# Refining a nanobody against inositol-1-monophosphatase

The nanobody covers two helices of a Hyphomicrobiales inositol-1-monophosphatase and the loop that runs between them. On this surface, small hydrophobic patches lie among arginines and glutamates, whose long side chains offer both packing surface and hydrogen-bonding tips.

Target sequence: MRDELIGLAQAAGRIGLAYFRGAGTEKGVEEKGHLDLVTRADREVEAFLVSELQRLYPEDGICGEEGATHRPDARRQWVIDPIDGTFNFVRGMDPWAVSIGLYEDGAPAFGVIHAPARQETLSGGRGVDVLLNGEIVPPLPALDRKRGVIAVGFSTDTPVDKELAALRYILDDLKMTYRHCGSTTAAFLMLAAGQVDACLGFGVRSWDVMAALPVVEQLGGVSTIDWQASDILQKFDYLAGSAETVALARPILDWRPA

Starting nanobody: QVQLVESGGGSVQPGGSLRLSCVVSGYTVSSLNPGWFRQVPGKGLEWVSGIYNGGDITYYADSVKGRFTISQDNAKNTVYLQMNSLKPEDTAMYYCAAFRIDIEELDVTAYWGKGTQVTVSS

Modelled complex:
Amino acid sequence: MRDELIGLAQAAGRIGLAYFRGAGTEKGVEEKGHLDLVTRADREVEAFLVSELQRLYPEDGICGEEGATHRPDARRQWVIDPIDGTFNFVRGMDPWAVSIGLYEDGAPAFGVIHAPARQETLSGGRGVDVLLNGEIVPPLPALDRKRGVIAVGFSTDTPVDKELAALRYILDDLKMTYRHCGSTTAAFLMLAAGQVDACLGFGVRSWDVMAALPVVEQLGGVSTIDWQASDILQKFDYLAGSAETVALARPILDWRPA
Amino acid sequence: QVQLVESGGGSVQPGGSLRLSCVVSGYTVSSLNPGWFRQVPGKGLEWVSGIYNGGDITYYADSVKGRFTISQDNAKNTVYLQMNSLKPEDTAMYYCAAFRIDIEELDVTAYWGKGTQVTVSS
């Protein structure tokens, strides 16, 4: 399972890279105007993932960001984000990733995250060793409060006052710093590498986090998402990471407009 | 040389139907990711529909979902767009396109037909 999914995520990543670095060659028509390559890239990568997952796991369901839906009542659901960080992708910035997550029996079970431009592949799950580029990842480090870092993922649909309050709390109340990665799954690569202590996101979808959360749990981390009380198609505000960092940052999720 | 030739355009009243065809030569259609685009004069290209995985997987723009159906006949090397419940807003030049991805060279080549006009008016 793991090796096939890593290969799949990497192949999907190369399709994304072809659009990211080399797209724009047109033949047979003189000057048609600009083509929206981001829209094609997302759908091309999702179609590839759907095709291969149906071949490998014909009885499993599939839920994709670009609208793929297959066997929605299956016990096992592949929750995929073909290009997480599409804003970065459009701008030619390399923090973007392919995400393949398994939702099994009402909980995240396994995942693969591949960031092609960074050549990083993370895989693992509940009861399964976490590998980063084939090497075993140790448990999340203990928080050093003098050097704490929270990776933030903000949404254009989130009230700006909510985002500013989160930053003020991190900087002033916690005396920590932050990183804005532009890709939720790429931020989880930093978490797994011990480079940040938690990930914070507002208005994320299940396909943004499904691959990463079982990895975080296997590394001894926690998440604030209650999958038993959730519809996998809803939006979430969440924290995930070291238990101490999540506990310290938890009040961020209690923000209310004035 | 890869060539895409559209046909089946024309004039139709609102609520009518048309079926567009795109014959591909010089390459096997099942090894491409074909799609349909449309253009109203003075506007940019709008993606309409795409078909993937040798014909098994389809996507549609929200504006046409439920009304249009893309399909592919690999034996005839042809892509189709069945357009039902046509609206005046569907009036455009319709282009068949196909995309060849070279993952070794990290490049995408787009092949375009010359287009076929669809006019929806009373």

Numbering is sequential along each chain and follows no antibody scheme. Initially, CDR1 and CDR2 meet the helix bearing target E44, while CDR3 runs from the helix bearing target R14 to the loop around target T25. All structures and outcomes are a model's predictions, with nothing measured in a laboratory. Each round makes two swaps in the template, the best nanobody so far, which is replaced only when a variant surpasses it.

## Round 1: I57K+D107S

I57 in CDR2 rests against target A47, V50 and S51, while D107 in CDR3 skims the region around target A23. The swaps are predicted to be strongly deleterious. No reliable binding arrangement emerges, possibly because lysine's charge suits that largely nonpolar patch poorly.

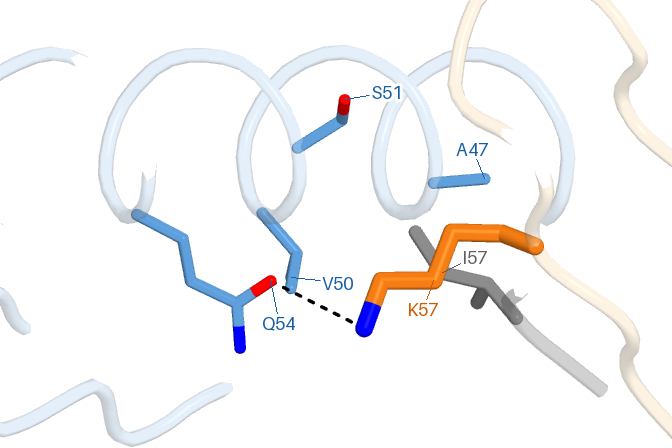
I57K, with the old side chain gray, the new one orange and target A47, V50 and S51 blue. In every panel, a dashed line is a polar contact in that particular model; the description keeps to bonds found in a majority of the models.

## Round 2: N53S+F99T

N53 in CDR2 hydrogen-bonds to target S51, and F99 in CDR3 leans on target L35 and R40. This pair is expected to enhance affinity and enters the template. S53 makes only glancing contact, and T99 retains target R40. Smaller side chains may relieve crowding, but the contacts alone do not explain the gain.

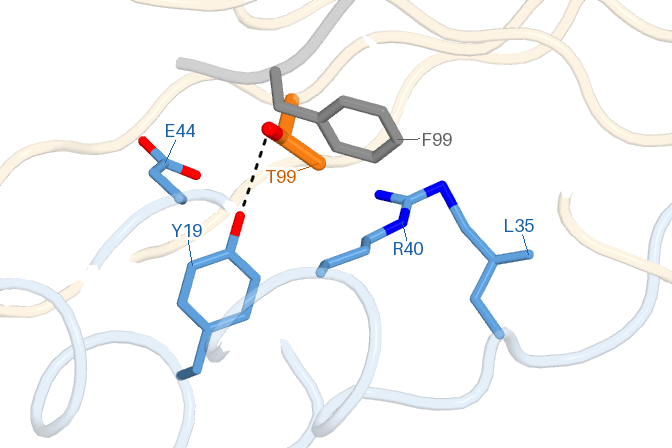
F99T beside target L35, R40 and E44.

## Round 3: Y52F+V108A

Y52 in CDR2 covers target R43, E44 and A47. V108 in CDR3 touches target A18 and Y19 and pairs its backbone with target T25. The variant is far inferior by the score. F52 keeps its neighbors, but A108 disengages and the nanobody shifts. Either the missing hydroxyl or the lost valine bulk could be responsible.

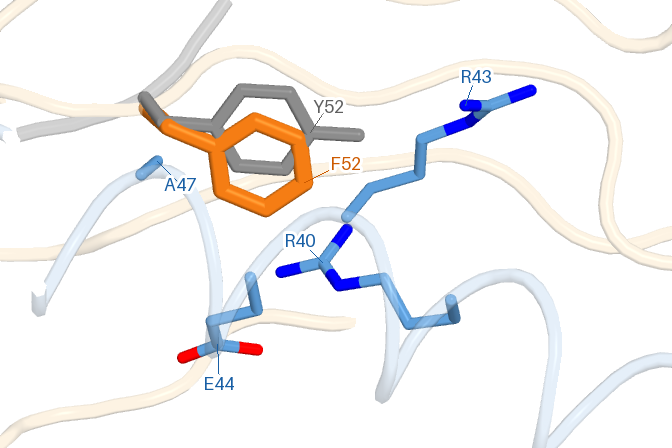
Y52F against target R43, E44 and A47.

## Round 4: Y59T+L106R

Y59 in CDR2 lies across target R43, A47 and E66 and hydrogen-bonds to target E46. L106 in CDR3 contacts target L17 and A18. Together the swaps are predicted to diminish binding sharply. The nanobody cannot be placed with confidence, perhaps because threonine lacks tyrosine's reach or arginine approaches the positive target residues R14 and R21.

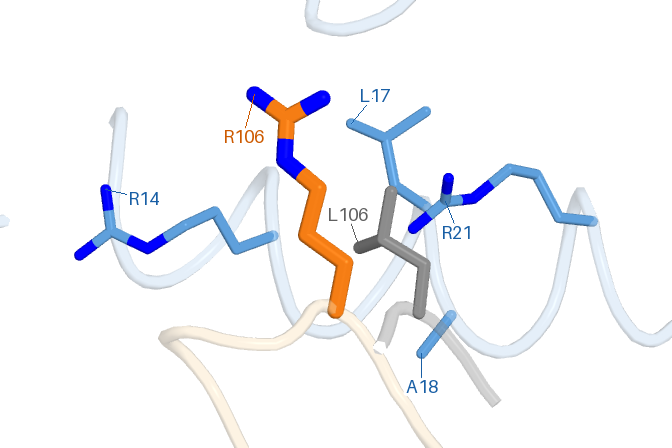
L106R near target R14, L17, A18 and R21.

## Round 5: I57S+D107V

I57 sits on target A47 and V50, and D107 grazes target A18. A large reduction in affinity is expected. S57 no longer reaches target V50, V107 remains peripheral, and hydrogen bonds to target T25 and E26 disappear elsewhere. Position 57 plausibly needs hydrophobic bulk.

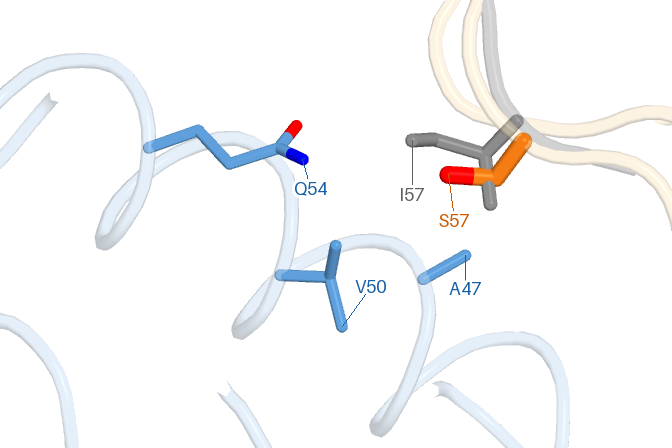
I57S facing target A47 and V50.

## Round 6: V108A+Y111P

V108 engages target A18, Y19 and T25, and nearby Y111 leans on target K27. The combination is predicted to be very harmful. No dependable complex forms in the model. Alanine offers less packing surface, and proline may distort the stretch of CDR3 that pairs with the target loop.

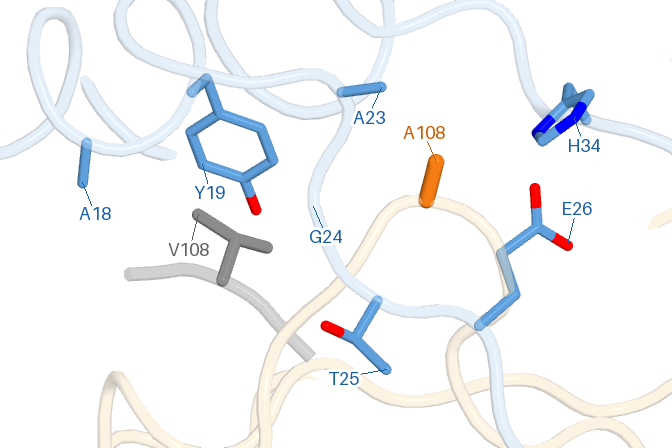
V108A, laid onto the earlier design's pose, near target A18, Y19 and T25.

## Round 7: T99V+A110F

T99 touches target R40, while A110 in CDR3 forms backbone hydrogen bonds with target T25 and K27. These swaps are predicted to boost binding, and both are carried forward. V99 makes little contact, but F110 keeps the backbone pairing and adds packing against target G24, E26, L37 and R40. Its ring probably fills space that alanine leaves empty, although the two swaps' contributions cannot be separated.

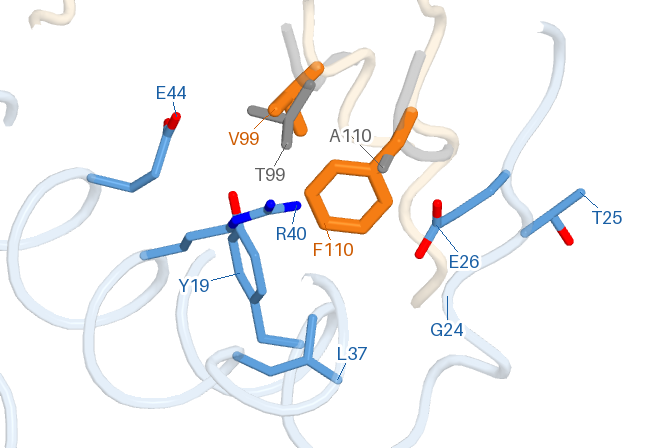
T99V+A110F among target Y19, G24, E26, L37 and R40.

## Round 8: I103Q+T109L

In CDR3, I103 makes a backbone hydrogen bond with target R14, and T109 contacts target K27. By the score, the result is markedly inferior. Q103 only brushes the helix, L109 finds no lasting partner, and L106 leaves target A18, suggesting a general loosening of CDR3.

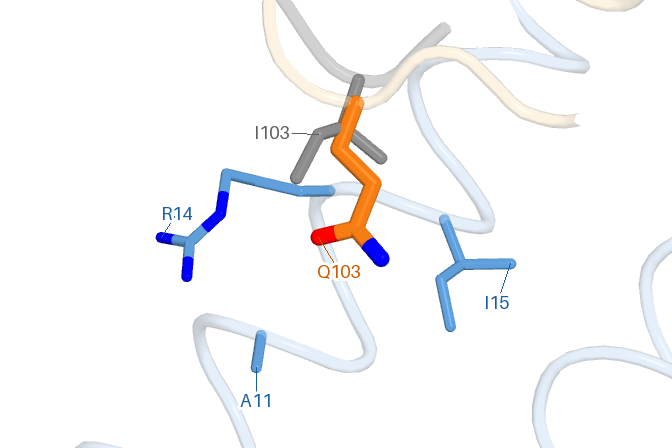
I103Q beside target A11, R14 and I15.

## Round 9: L106I+F110L

L106 meets target L17 and A18, while F110 bridges the target loop and target L37 and R40. The pair is expected to reduce affinity greatly. I106 adds target R21, and D107 gains a salt bridge to target K27, but L110 loses both close packing and backbone pairing. Those losses seem to outweigh the gains.

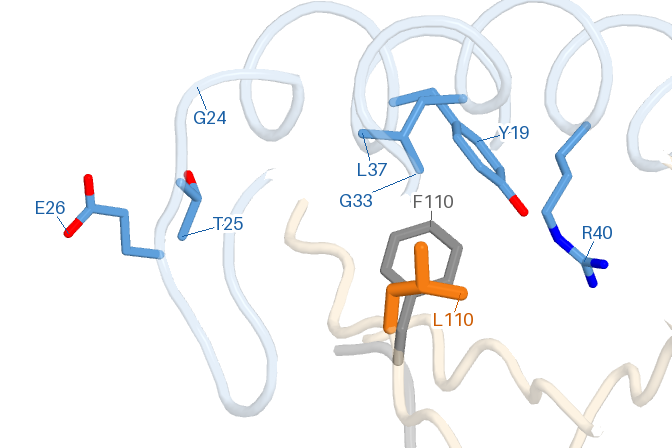
F110L near target G33, L37 and R40.

## Round 10: I57A+I101N

I57 covers target A47 and V50, and I101 in CDR3 lies against target Y19 and E44. The predicted effect is severely deleterious. The nanobody's placement becomes uncertain, plausibly because CDR2 and CDR3 lose hydrophobic surface at once.

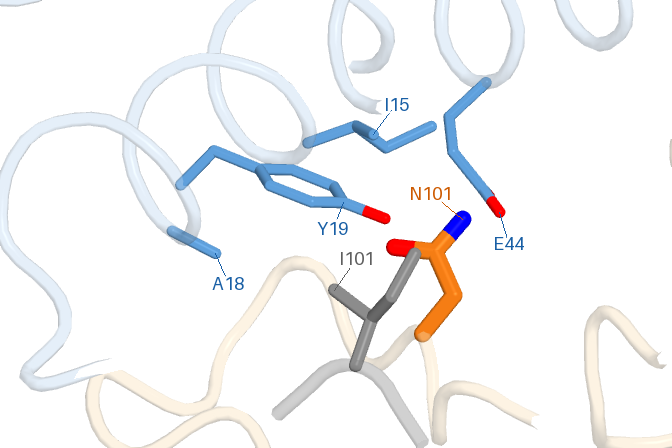
I101N, laid onto the earlier design's pose, near target I15, Y19 and E44.

## Round 11: Y59I+F110H

Y59 contacts target R43 and A47 and hydrogen-bonds to target E46; F110 touches target G24, E26, L37 and R40. Binding is predicted to diminish steeply. I59 has no hydroxyl to offer and nearly detaches. H110 hydrogen-bonds to target R40 but gives up target G24 and L37, so a new polar contact apparently cannot offset the combined losses.

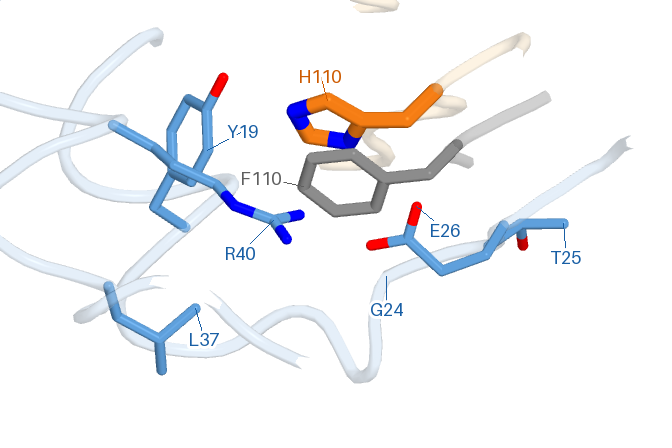
F110H beside target E26, L37 and R40.

## Round 12: N33A+S53Q

N33 in CDR1 hydrogen-bonds to target E44, while S53 sits loosely by target A47, F48 and S51. The model judges these swaps highly harmful. A33 makes a backbone hydrogen bond with target R40, and Q53 merely skims target E44. That carboxylate loses its asparagine partner, a likely cost.

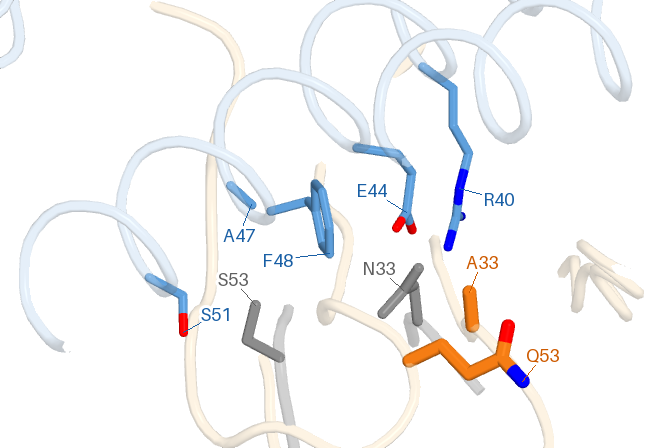
N33A+S53Q along target R40, E44 and S51.

## Round 13: Y52H+F110Y

Y52 rests on target R43, E44 and A47, and F110 reaches from target G24 to R40. The variant is much inferior by the score. Yet H52 adds a hydrogen bond to target E44, and Y110 loses only target G24. The contacts explain little, though burying more polar rings may be costly.

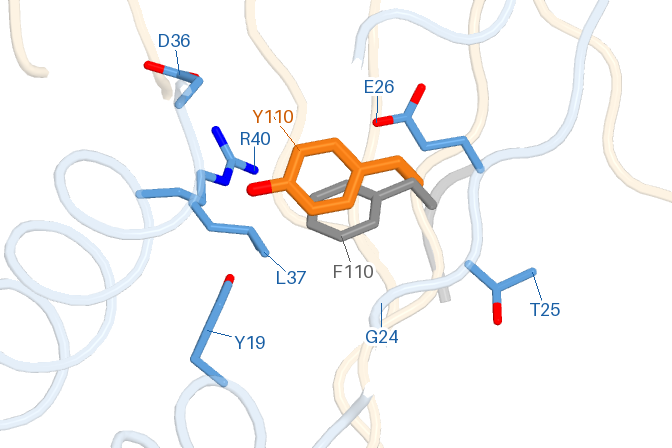
F110Y among target G24, E26, L37 and R40.

## Round 14: I103T+E104T

I103 has its backbone hydrogen bond with target R14, which neighboring E104 only grazes. The swaps are expected to reduce affinity, though less severely than the preceding pair. T103 touches target R14 and I15 without that bond, and T104 has no stable contact. Removing a negative charge near the arginine may also matter.

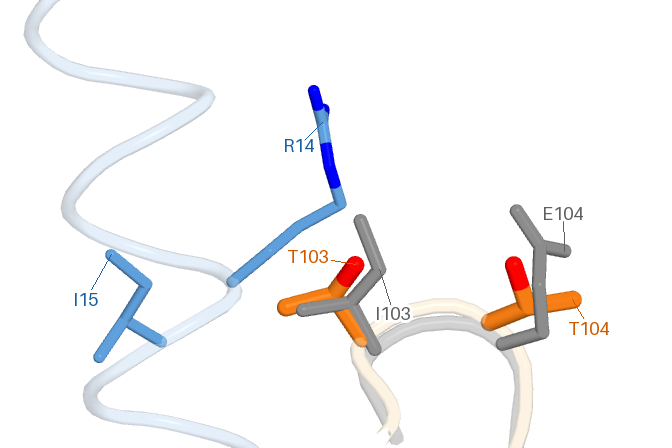
I103T+E104T next to target R14 and I15.

## Round 15: N33Q+Y52F

Both residues contact target E44, with N33 supplying a hydrogen bond. A strongly deleterious effect is predicted. The nanobody shifts, and Q33 touches target E44 without bonding to it, while F52 stays on the helix. The longer amide may fit poorly, but Y52F, shared with round 3, is also suspect.

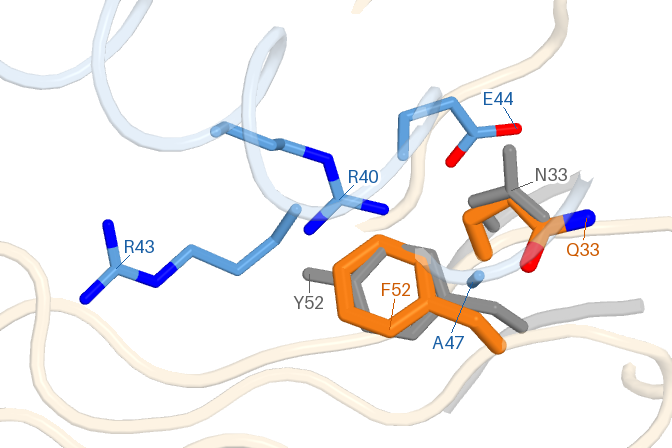
N33Q+Y52F facing target R40, R43, E44 and A47.

## Round 16: V99T+L106G

V99 lightly brushes target Y19 and E44, and L106 rests on target L17 and A18. The pair is predicted to be beneficial and joins the template. In a shifted pose, T99 hydrogen-bonds to target R40 and E44, while framework F37 and W47 gain target L37 and D36, respectively. G106 makes scant contact. Its flexibility may let CDR3 settle where the restored hydroxyl finds partners.

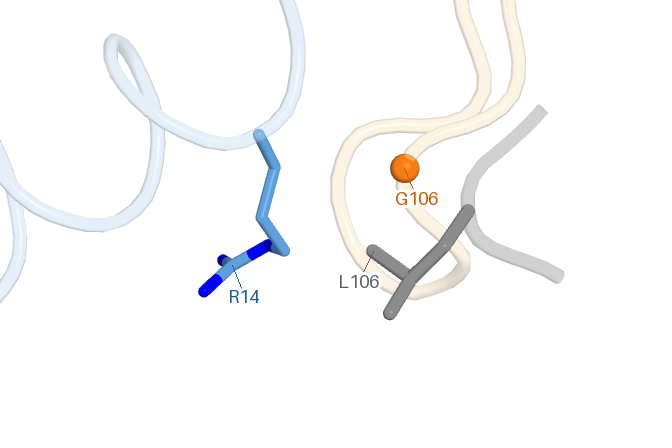
L106G near target R14, with the old binder laid onto the new pose.

## Round 17: Y59M+F110Y

Y59 hydrogen-bonds to target E46 and reaches target E66; F110 now lies against target Y19, A23, G24 and L37. Affinity is expected to fall substantially. M59 loses that bond and that reach. Y110 recovers backbone pairing with the target loop, but the nanobody shifts and sheds framework contacts with target D36 and L37, apparently a poor exchange.

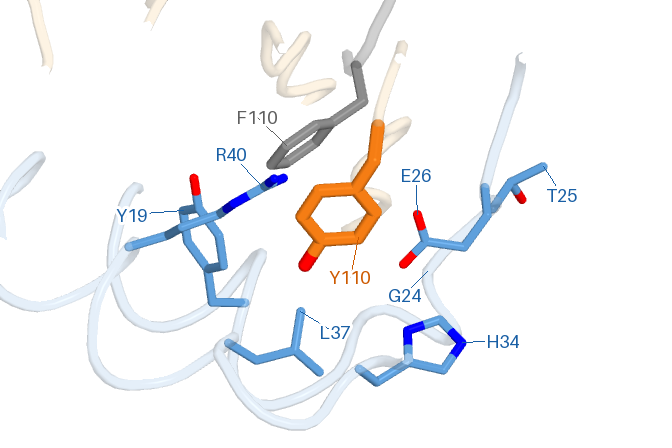
F110Y beside target Y19, G24, E26, L37 and R40.

## What this target wants from a binder

The best design, from round 16, carries N53S+F99T+L106G+A110F. It is far superior to the start by the score, and its interface is predicted with confidence.

Final nanobody: QVQLVESGGGSVQPGGSLRLSCVVSGYTVSSLNPGWFRQVPGKGLEWVSGIYSGGDITYYADSVKGRFTISQDNAKNTVYLQMNSLKPEDTAMYYCAATRIDIEEGDVTFYWGKGTQVTVSS

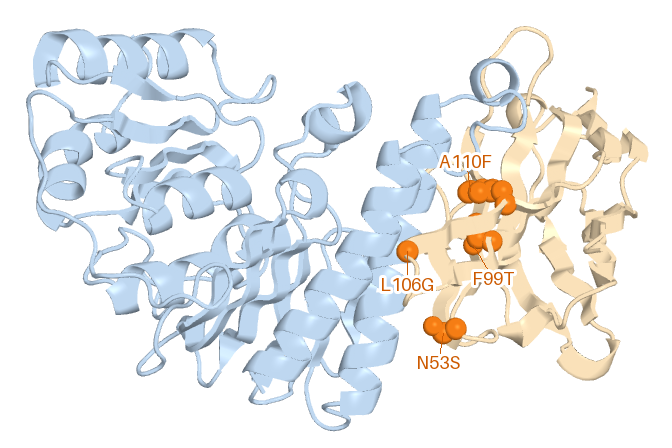
The final complex, with the target pale blue, the binder pale orange and side chains that differ from the start as orange spheres.

Around target R40 and E44, the predictions favor compact hydrogen-bonding side chains, the binder's N33 and T99. Farther along that helix, they favor tyrosine at binder positions 52 and 59, the latter bonding to target E46, and hydrophobic I57 over target A47 and V50. Framework F37, W47 and W112 extend the interface.

Across the other helix and the loop, they favor nonpolar CDR3 side chains: branched I101, I103 and V108, and an unsubstituted phenyl ring at 110. Binder positions 53 and 106 can be small.

Because the swaps come in pairs, these individual preferences remain inferences. Overall, the predictions argue against shrinking the hydrophobic anchors, making them more polar or replacing the two CDR2 tyrosines at 52 and 59, even when a new hydrogen bond or salt bridge appears in return.